Mutating a minibinder against an HPt domain protein

The target was an HPt domain-containing protein from Paraperlucidibaca, and the sequence used may represent one domain of it. HPt domains typically relay phosphoryl groups through a histidine in signalling pathways.

Target sequence: MSNEIDLENDEEWLALVAGFRTHFWQTRVPELLTAWAEARELPQASWPADLKRSIHGIAGSAGLIGYDSLGSEARKVDRMWDVSTLSSEELMQGIEHLVECIVKVAGEQD

The binder was a 72-residue miniprotein with three helices, starting from this sequence: QSLFEEKLKRLYKELKKAGASPEEIMEAAMELYIEEEAEEEAEEAGLSPEERAKRARARLQSSFYSVFFDNQ

Here is the predicted structure of the unmutated complex.
């Protein structure tokens, strides 16, 4: 099947992606960091739905804006949460790792 | 690629074929994003679809529009 449009070289597509990338760093990441800072001081039963949603949103959008590895890490945490039944420590460690990955990507971009 | 990314690429290509303006493409992309965000929230929270969509739209508008349309 031939490639009809090379999106990586389409100026309007790149501008759209840049808008999503800006939203990612200005909104999605701060929402996750804020939700996690609050949630980590609470029992898991008291964690806000916003935390899971933030992780799920990052898992769904990071690949679009060029952060495939970050998206993969977020998907791992998202799936861990969906099947996790007992250990909040394991989920907390997964979220901490994801946050570390986000910080690393932010530093590499600069 | 995520399901949102696949839907967005398809939407973009269809609108370009139809001759849509950049503004029309941007609005369509925003609506797709808001719908996907609301679907994600419905799986995870007890909020109504309307409230979830309102929250998603507010977040997107505060960031996304400033990148695309803040050229003054």
């Amino acid at each position: 099947m031939s490639n009809e449009i090379d999106l990586e070289n389409d100026e309007e597509w790149l501008a759209l992606v840049a808008g999503f990338r800006t939203h990612f760093w200005q909104t999605r990441v701060p929402e996750l960091l804020t939700a996690w800072a609050e949630a980590r001081e609470l029992p898991q039963a008291s964690w806000p739905a916003d935390l899971k949603r933030s992780i799920h949103g990052i898992a769904g959008s990071a690949g679009l804006i060029g952060y495939d590895s970050l998206g993969s890490e977020a998907r791992k945490v998202d799936r861990m949460w969906d099947v996790s039944t007992l250990s909040s420590e394991e989920l907390m460690q997964g979220i901490e790792h994801l946050v570390e990955c986000i910080v690393k990507v932010a530093g590499e971009q600069d | 690629q995520s399901l949102f990314e696949e839907k967005l690429k398809r939407l973009y290509k269809e609108l370009k074929k139809a001759g849509a303006s950049p503004e029309e493409i941007m609005e369509a992309a925003m609506e797709l994003y808001i719908e996907e965000e609301a679907e994600e929230e419905a799986e995870e929270a007890g909020l109504s679809p309307e409230e979830r969509a309102k929250r998603a739209r507010a977040r997107l508008q505060s960031s996304f529009y400033s990148v695309f349309f803040d050229n003054q």

The site on the target was mostly helical. It included the hydrophobic residues Trp13, Leu16, Phe20 and Leu64, the acidic Asp10 and Glu12 near the N-terminus, and the polar or basic His23, Arg28, Arg53 and His56. No experiments informed this work: all structures and binding effects were computed predictions. Each candidate carried mutations in the binder and was compared with the baseline, the best design up to that point.

Candidate 1, Phe4→Leu + Pro22→Asn, was predicted to impair binding. In the baseline, Phe4 on the first helix lay against target Phe20 and Leu64, while Pro22 on the second touched target Glu12. The candidate could not be placed reliably, so its contacts were unknown. Leucine may have covered the hydrophobic surface less well than a ring, but the proline mutation could also have been responsible.

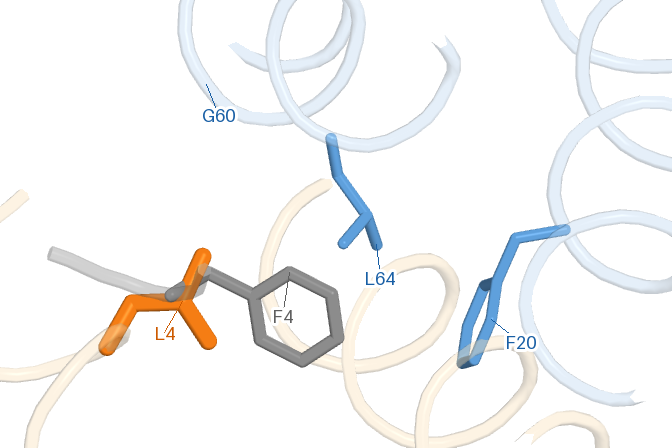
Phe4→Leu overlaid on the baseline pose, with the old side chain in gray, the new one in orange and target Phe20, Gly60 and Leu64 in blue. Dashes in these pictures mark polar contacts in a single prediction; the text follows the consensus of the predictions, so the two can differ.

Candidate 2, Lys17→Gln + Tyr33→Trp, came out behind in the prediction. Position 17 in the first helix had no stable target contact in either form. Tyr33, on the second helix, rested against target Phe20, His23 and Arg28 and hydrogen-bonded to the arginine. Tryptophan kept those neighbours and reached target Ser61, but the hydrogen bond disappeared, as did the contact between binder Ala29 and target Phe20. The larger ring probably could not make up for the missing hydroxyl.

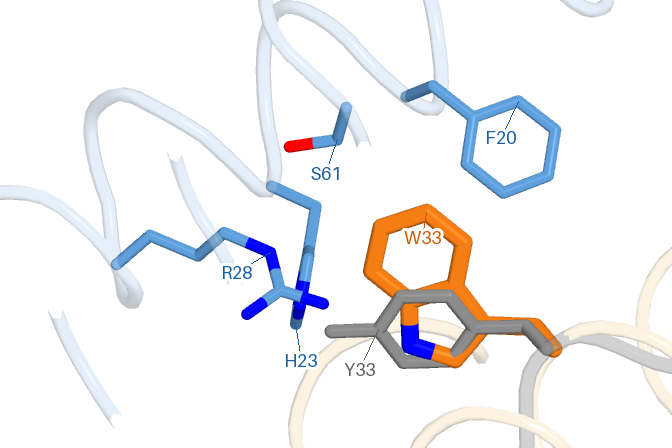
Tyr33→Trp with target Phe20, His23, Arg28 and Ser61.

With candidate 3, Tyr12→Leu + Phe64→Leu, predicted affinity decreased sharply. Tyr12 on the first helix had nestled among target Leu7, Asp10, Glu12 and Trp13, hydrogen-bonding to Asp10 and the backbone of Trp13. Phe64 on the third helix had covered target Leu16, Gly19 and Phe20. No dependable model of the new complex emerged. Leucine offers neither a flat ring nor a hydroxyl, so both patches may have suffered.

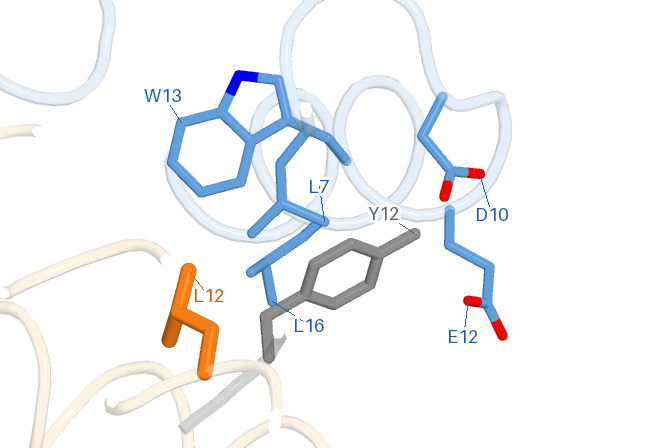
Tyr12→Leu with target Leu7, Asp10, Glu12, Trp13 and Leu16.

Candidate 4, Glu36→Asp + Glu40→Ala, was predicted to improve binding greatly and became the baseline. Both positions lay in the second helix. Residue 36 made no lasting target contact before or after, and residue 40 touched target His56 as either glutamate or alanine. The contact changes appeared on the binder's third helix: Ser63 gained a hydrogen bond to target His23, Val67 reached the same histidine, and Phe68 met target Phe20, while some other contacts of that helix were lost.

Alanine favors helices, and removing a charge from this glutamate-rich stretch may have helped the binder settle against the target. The local contacts did not explain so large a gain, however, and neither mutation was tested alone.

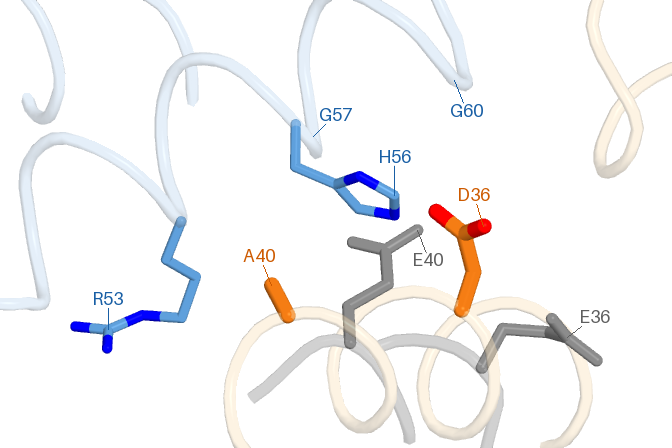
Glu36→Asp + Glu40→Ala with target Arg53, His56, Gly57 and Gly60.

For candidate 5, Ser2→Ala + Pro22→Glu, the predicted effect was strongly negative. Ser2, in the binder's N-terminal loop, had hydrogen-bonded to the backbone of target Gly60, which an alanine side chain cannot do. Glutamate at position 22 would also have put a negative charge near target Glu12. Either change could have hurt, but the new binding arrangement was too uncertain to inspect.

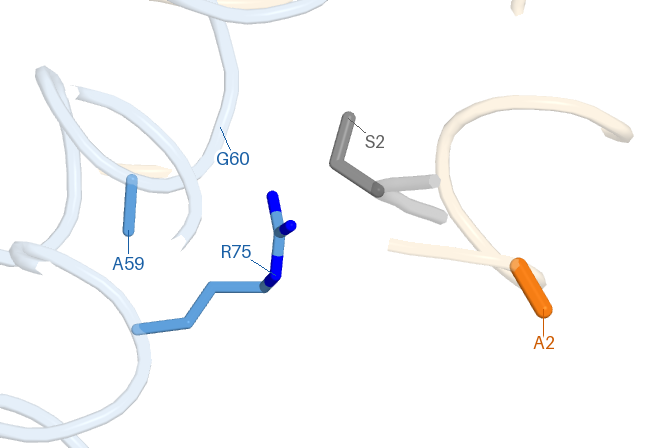
Ser2→Ala overlaid on the baseline pose, with target Ala59, Gly60 and Arg75.

Candidate 6, Tyr12→Leu + Glu43→His, came out far behind in the prediction. It again removed the tyrosine that bonded to target Asp10 and Trp13. Glu43, in a binder loop, had occupied a mixed environment, forming a salt bridge with target Lys52 while sitting near the like charge of target Asp82. The candidate found no reliable placement. This repeat with a different partner mutation cast suspicion on the loss of Tyr12.

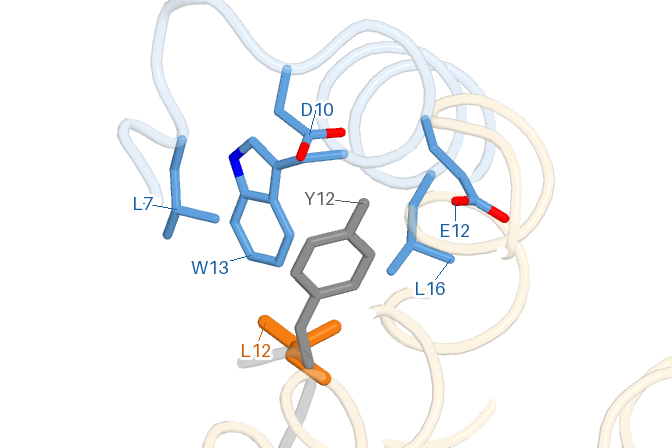
Tyr12→Leu superimposed on the baseline pose, with target Leu7, Asp10, Glu12 and Trp13.

Candidate 7, Tyr12→Asn + Glu43→Gln, was predicted to impair binding severely. Its position on the target was likewise unresolved. Asparagine can form hydrogen bonds, but it is much shorter than tyrosine and has no ring to lay against target Trp13. Together with the leucine results, this suggested that position 12 needed reach, packing surface and a polar tip at once. Glutamine at position 43 also removed the charge that had paired with target Lys52, which may have contributed.

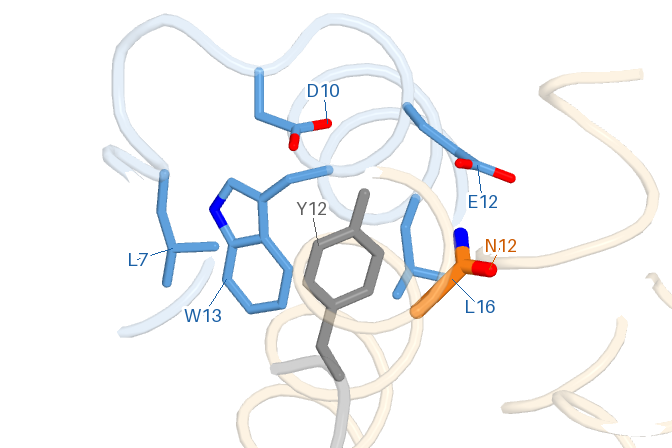
Tyr12→Asn superimposed on the baseline pose, with target Leu7, Asp10, Glu12 and Trp13.

Predicted affinity decreased steeply for candidate 8, Lys17→Gln + Glu37→Trp. Residue 17 only grazed target Asn3 in both versions. Glu37, on the second helix, had formed a salt bridge with target Arg28 and leaned on target Arg53, whereas tryptophan retained only the latter contact. Placing a bulky neutral ring where an acid had complemented the arginines was the likelier cause.

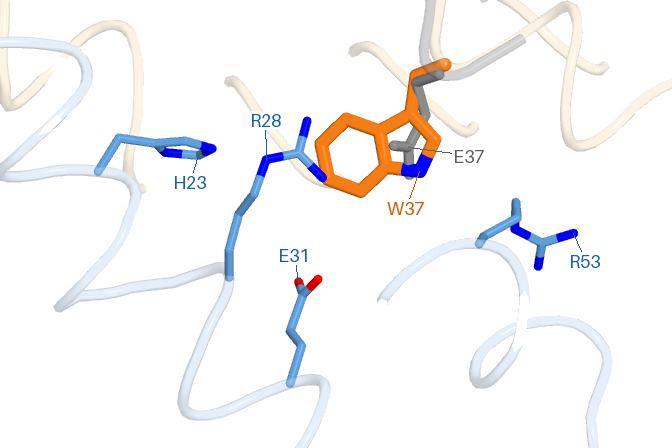
Glu37→Trp with target His23, Arg28, Glu31 and Arg53.

Candidate 9, Ile25→Val + Glu39→Leu, had a strongly negative predicted effect. Both sites were on the second helix. Ile25 had brushed target Glu12 and Leu16, valine brushed only Glu12, and residue 39 had no consistent contact either way. Elsewhere, binder Ala29 and Phe68 lost target Phe20 and binder Val67 lost target His23, although binder Phe64 gained target Gly19. The direct contacts explained little, and an indirect shift in helix packing was one possibility.

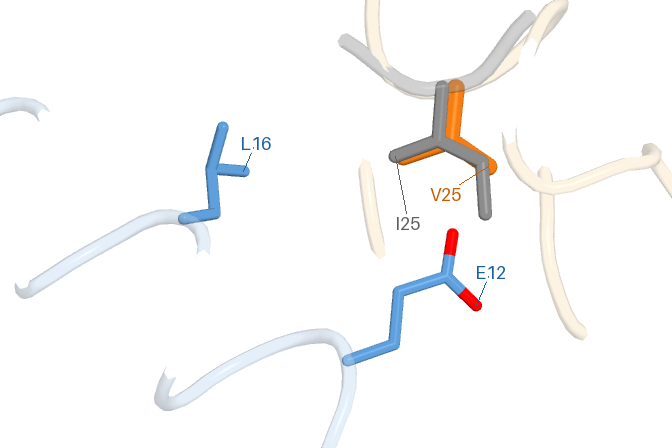
Ile25→Val with target Glu12 and Leu16.

Candidate 10, Glu43→Lys + Glu44→Trp, came out behind in the prediction. Reversing the charge at loop position 43 removed the salt bridge to target Lys52, along with the proximity to target Asp82. Residue 44 exchanged target Ala49 for Lys52 and His56. Farther away, binder Glu5 gained a backbone hydrogen bond to target Leu64, but binder Tyr33 lost its bond to target Arg28, and the third helix lost some packing on target Phe20 and His23. The new contacts apparently did not repay these losses.

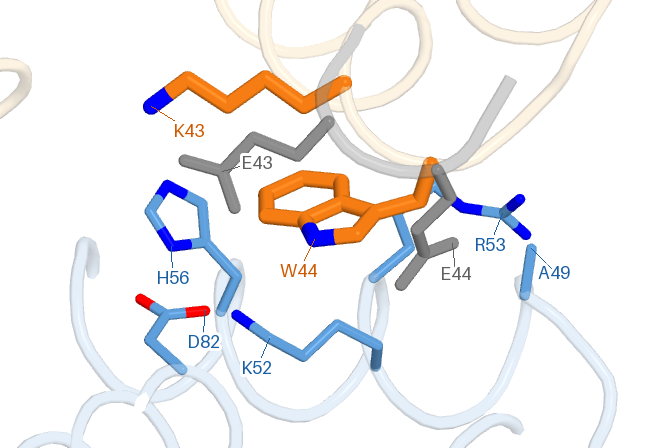
Glu43→Lys + Glu44→Trp with target Ala49, Lys52, His56 and Asp82.

Candidate 11, Phe4→Glu + Glu5→Lys, was predicted to impair binding greatly. Both original residues had touched target Leu64, and Phe4 had also met target Phe20. The new complex could not be modelled with confidence. Burying a carboxylate against hydrophobic side chains is costly because it must shed water, which offered a plausible explanation, though the neighbouring charge reversal could not be excluded.

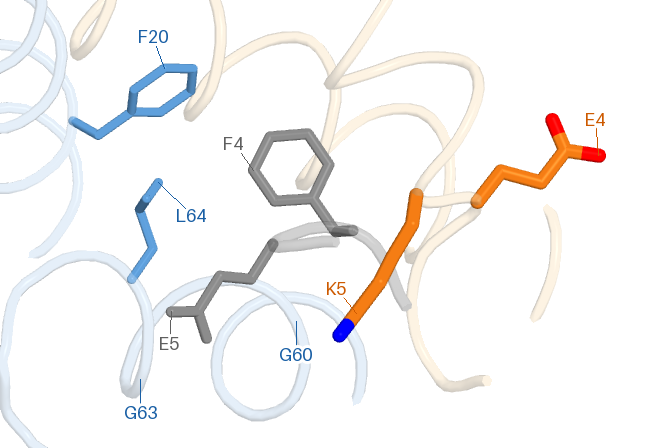
Phe4→Glu + Glu5→Lys overlaid on the baseline pose, with target Phe20, Gly60, Gly63 and Leu64.

With candidate 12, Ile25→Val + Met26→Tyr, predicted affinity increased, and both mutations joined those of candidate 4 in the baseline. Met26 on the second helix had scarcely reached target Leu16, whereas tyrosine packed against it. Residue 25 remained at the margin of the interface. Better coverage of the leucine may have supplied the gain. Ile25→Val had also appeared in candidate 9, a reminder that a poor result for a pair need not condemn each member.

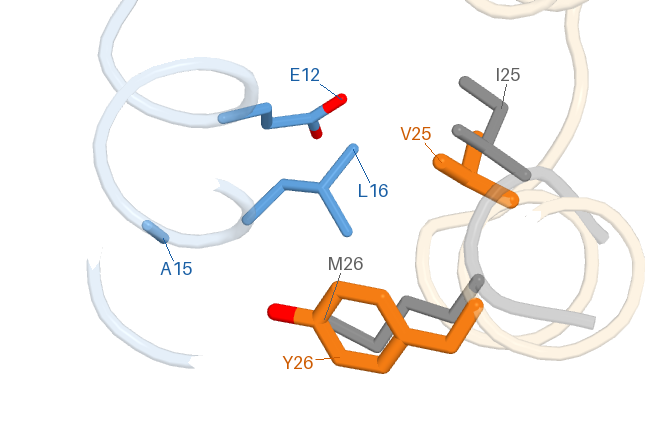
Ile25→Val + Met26→Tyr with target Glu12, Ala15 and Leu16.

Candidate 13, Met30→Phe + Val67→Ala, came out ahead in the prediction and was carried forward as the baseline. Residue 30, in the second helix, had no persistent target contact in either form. On the third helix, alanine kept valine's contacts with target Thr22 and His23 but gave up target Gly19. Meanwhile, binder Phe4 reached target Gly60, binder Glu5 hydrogen-bonded to the backbone of target Leu64, and binder Ala29 replaced Tyr26 against target Leu16. Binder Glu41 lost its packing against target Arg53.

These scattered changes suggested a small reseating of the binder. It could have come from the smaller side chain at position 67, from altered internal packing around Phe30, or from both.

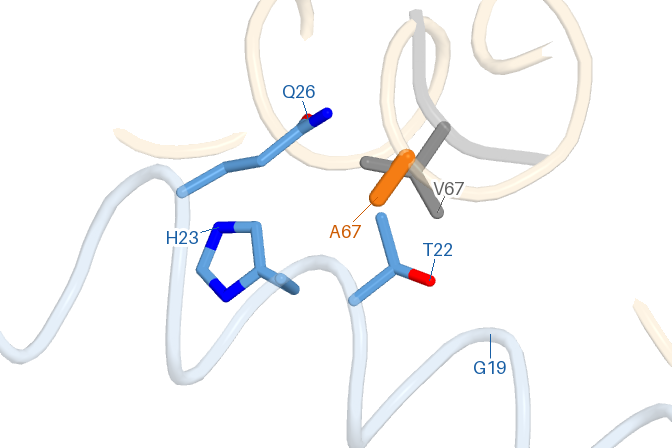
Val67→Ala with target Gly19, Thr22, His23 and Gln26.

The predicted effect of candidate 14, Glu37→Tyr + Phe64→Leu, was negative. Tyrosine lay against target Arg28 but could not preserve the salt bridge. Leu64 kept contact with target Phe20 and added target His23, while binder Phe4 shifted from target Phe20 and Gly60 to target Leu64. As in candidate 8, losing the acid at position 37 was a reasonable explanation, although a ring was removed at position 64 as well.

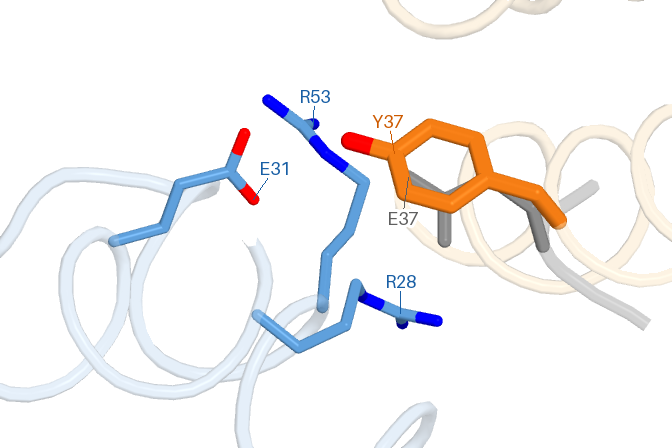
Glu37→Tyr with target Arg28, Glu31 and Arg53.

Candidate 15, Ser2→Tyr + Arg59→Gln, came out far behind in the prediction. Neither new side chain held a contact with the target. Arg59, on the third helix, had touched target Arg53, so glutamine removed both packing and a possible repulsion. Tyrosine lost serine's hydrogen bond to the backbone of target Gly60, and binder Phe4 also left that glycine. Alongside candidate 5, this pointed to a preference for a small hydrogen-bonding residue at position 2.

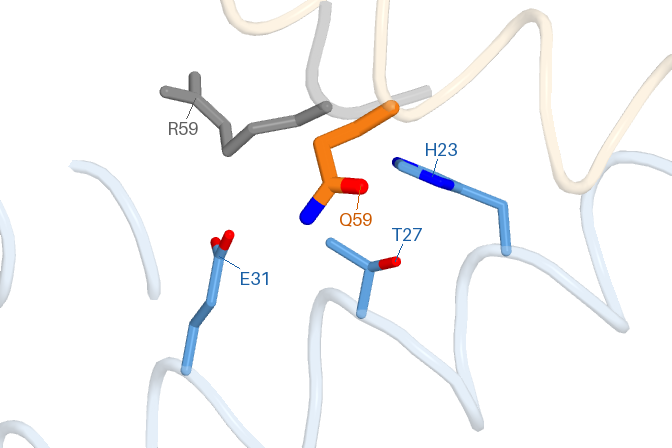
Arg59→Gln, with the baseline binder overlaid on the new pose, and target His23, Thr27 and Glu31.

Candidate 16, Glu37→Asp + Phe68→Tyr, left predicted affinity about the same, and the baseline was retained. Aspartate formed salt bridges with target Arg28 and Arg53, while binder Glu41 lost its own bridge to Arg53. On the third helix, Tyr68 kept target Leu16 but lost target Gly19 and Phe20. Gains and losses may have cancelled, and the result fitted the idea that charge mattered more than length at position 37.

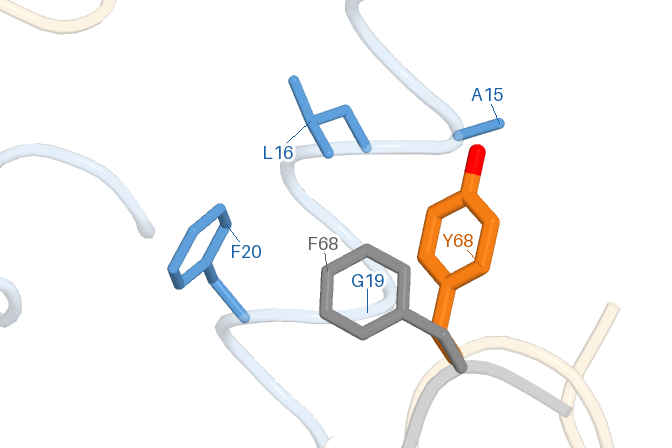
Phe68→Tyr with target Ala15, Leu16, Gly19 and Phe20.

The best design overall was candidate 13, which carried Ile25→Val + Met26→Tyr + Met30→Phe + Glu36→Asp + Glu40→Ala + Val67→Ala. It came out far ahead of the starting design in the prediction, with a confidently modelled interface.

Final sequence: QSLFEEKLKRLYKELKKAGASPEEVYEAAFELYIEDEAEAEAEEAGLSPEERAKRARARLQSSFYSAFFDNQ

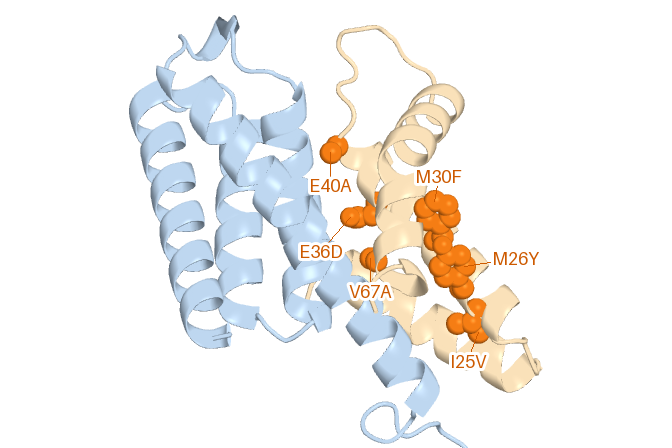
The final complex, with the target in pale blue, the binder in pale orange and side chains that differ from the start as orange spheres.

The predictions favored a binder that covered the target's hydrophobic Trp13, Leu16, Phe20 and Leu64 with nonpolar side chains, supplied here by Phe4, Leu8, Ala29, Phe64 and Phe68. Around that patch they favored well-placed hydroxyls: a small one at binder position 2 for the backbone of target Gly60, tyrosine at 12 for target Asp10 and Trp13, tyrosine at 33 for target His23 and Arg28, and serine at 63 for target His23. Acids at binder positions 37 and 41 complemented target Arg28 and Arg53.

Predicted gains came with alanine at binder positions 40 and 67 and aromatic residues at 26 and 30, although paired mutations left individual credit uncertain. With the same caution, the predictions argued against replacing Tyr12, putting a smaller or charged residue at position 4, removing or enlarging the serine side chain at 2, and trading the hydroxyl at 33 or the acid at 37 for aromatic bulk.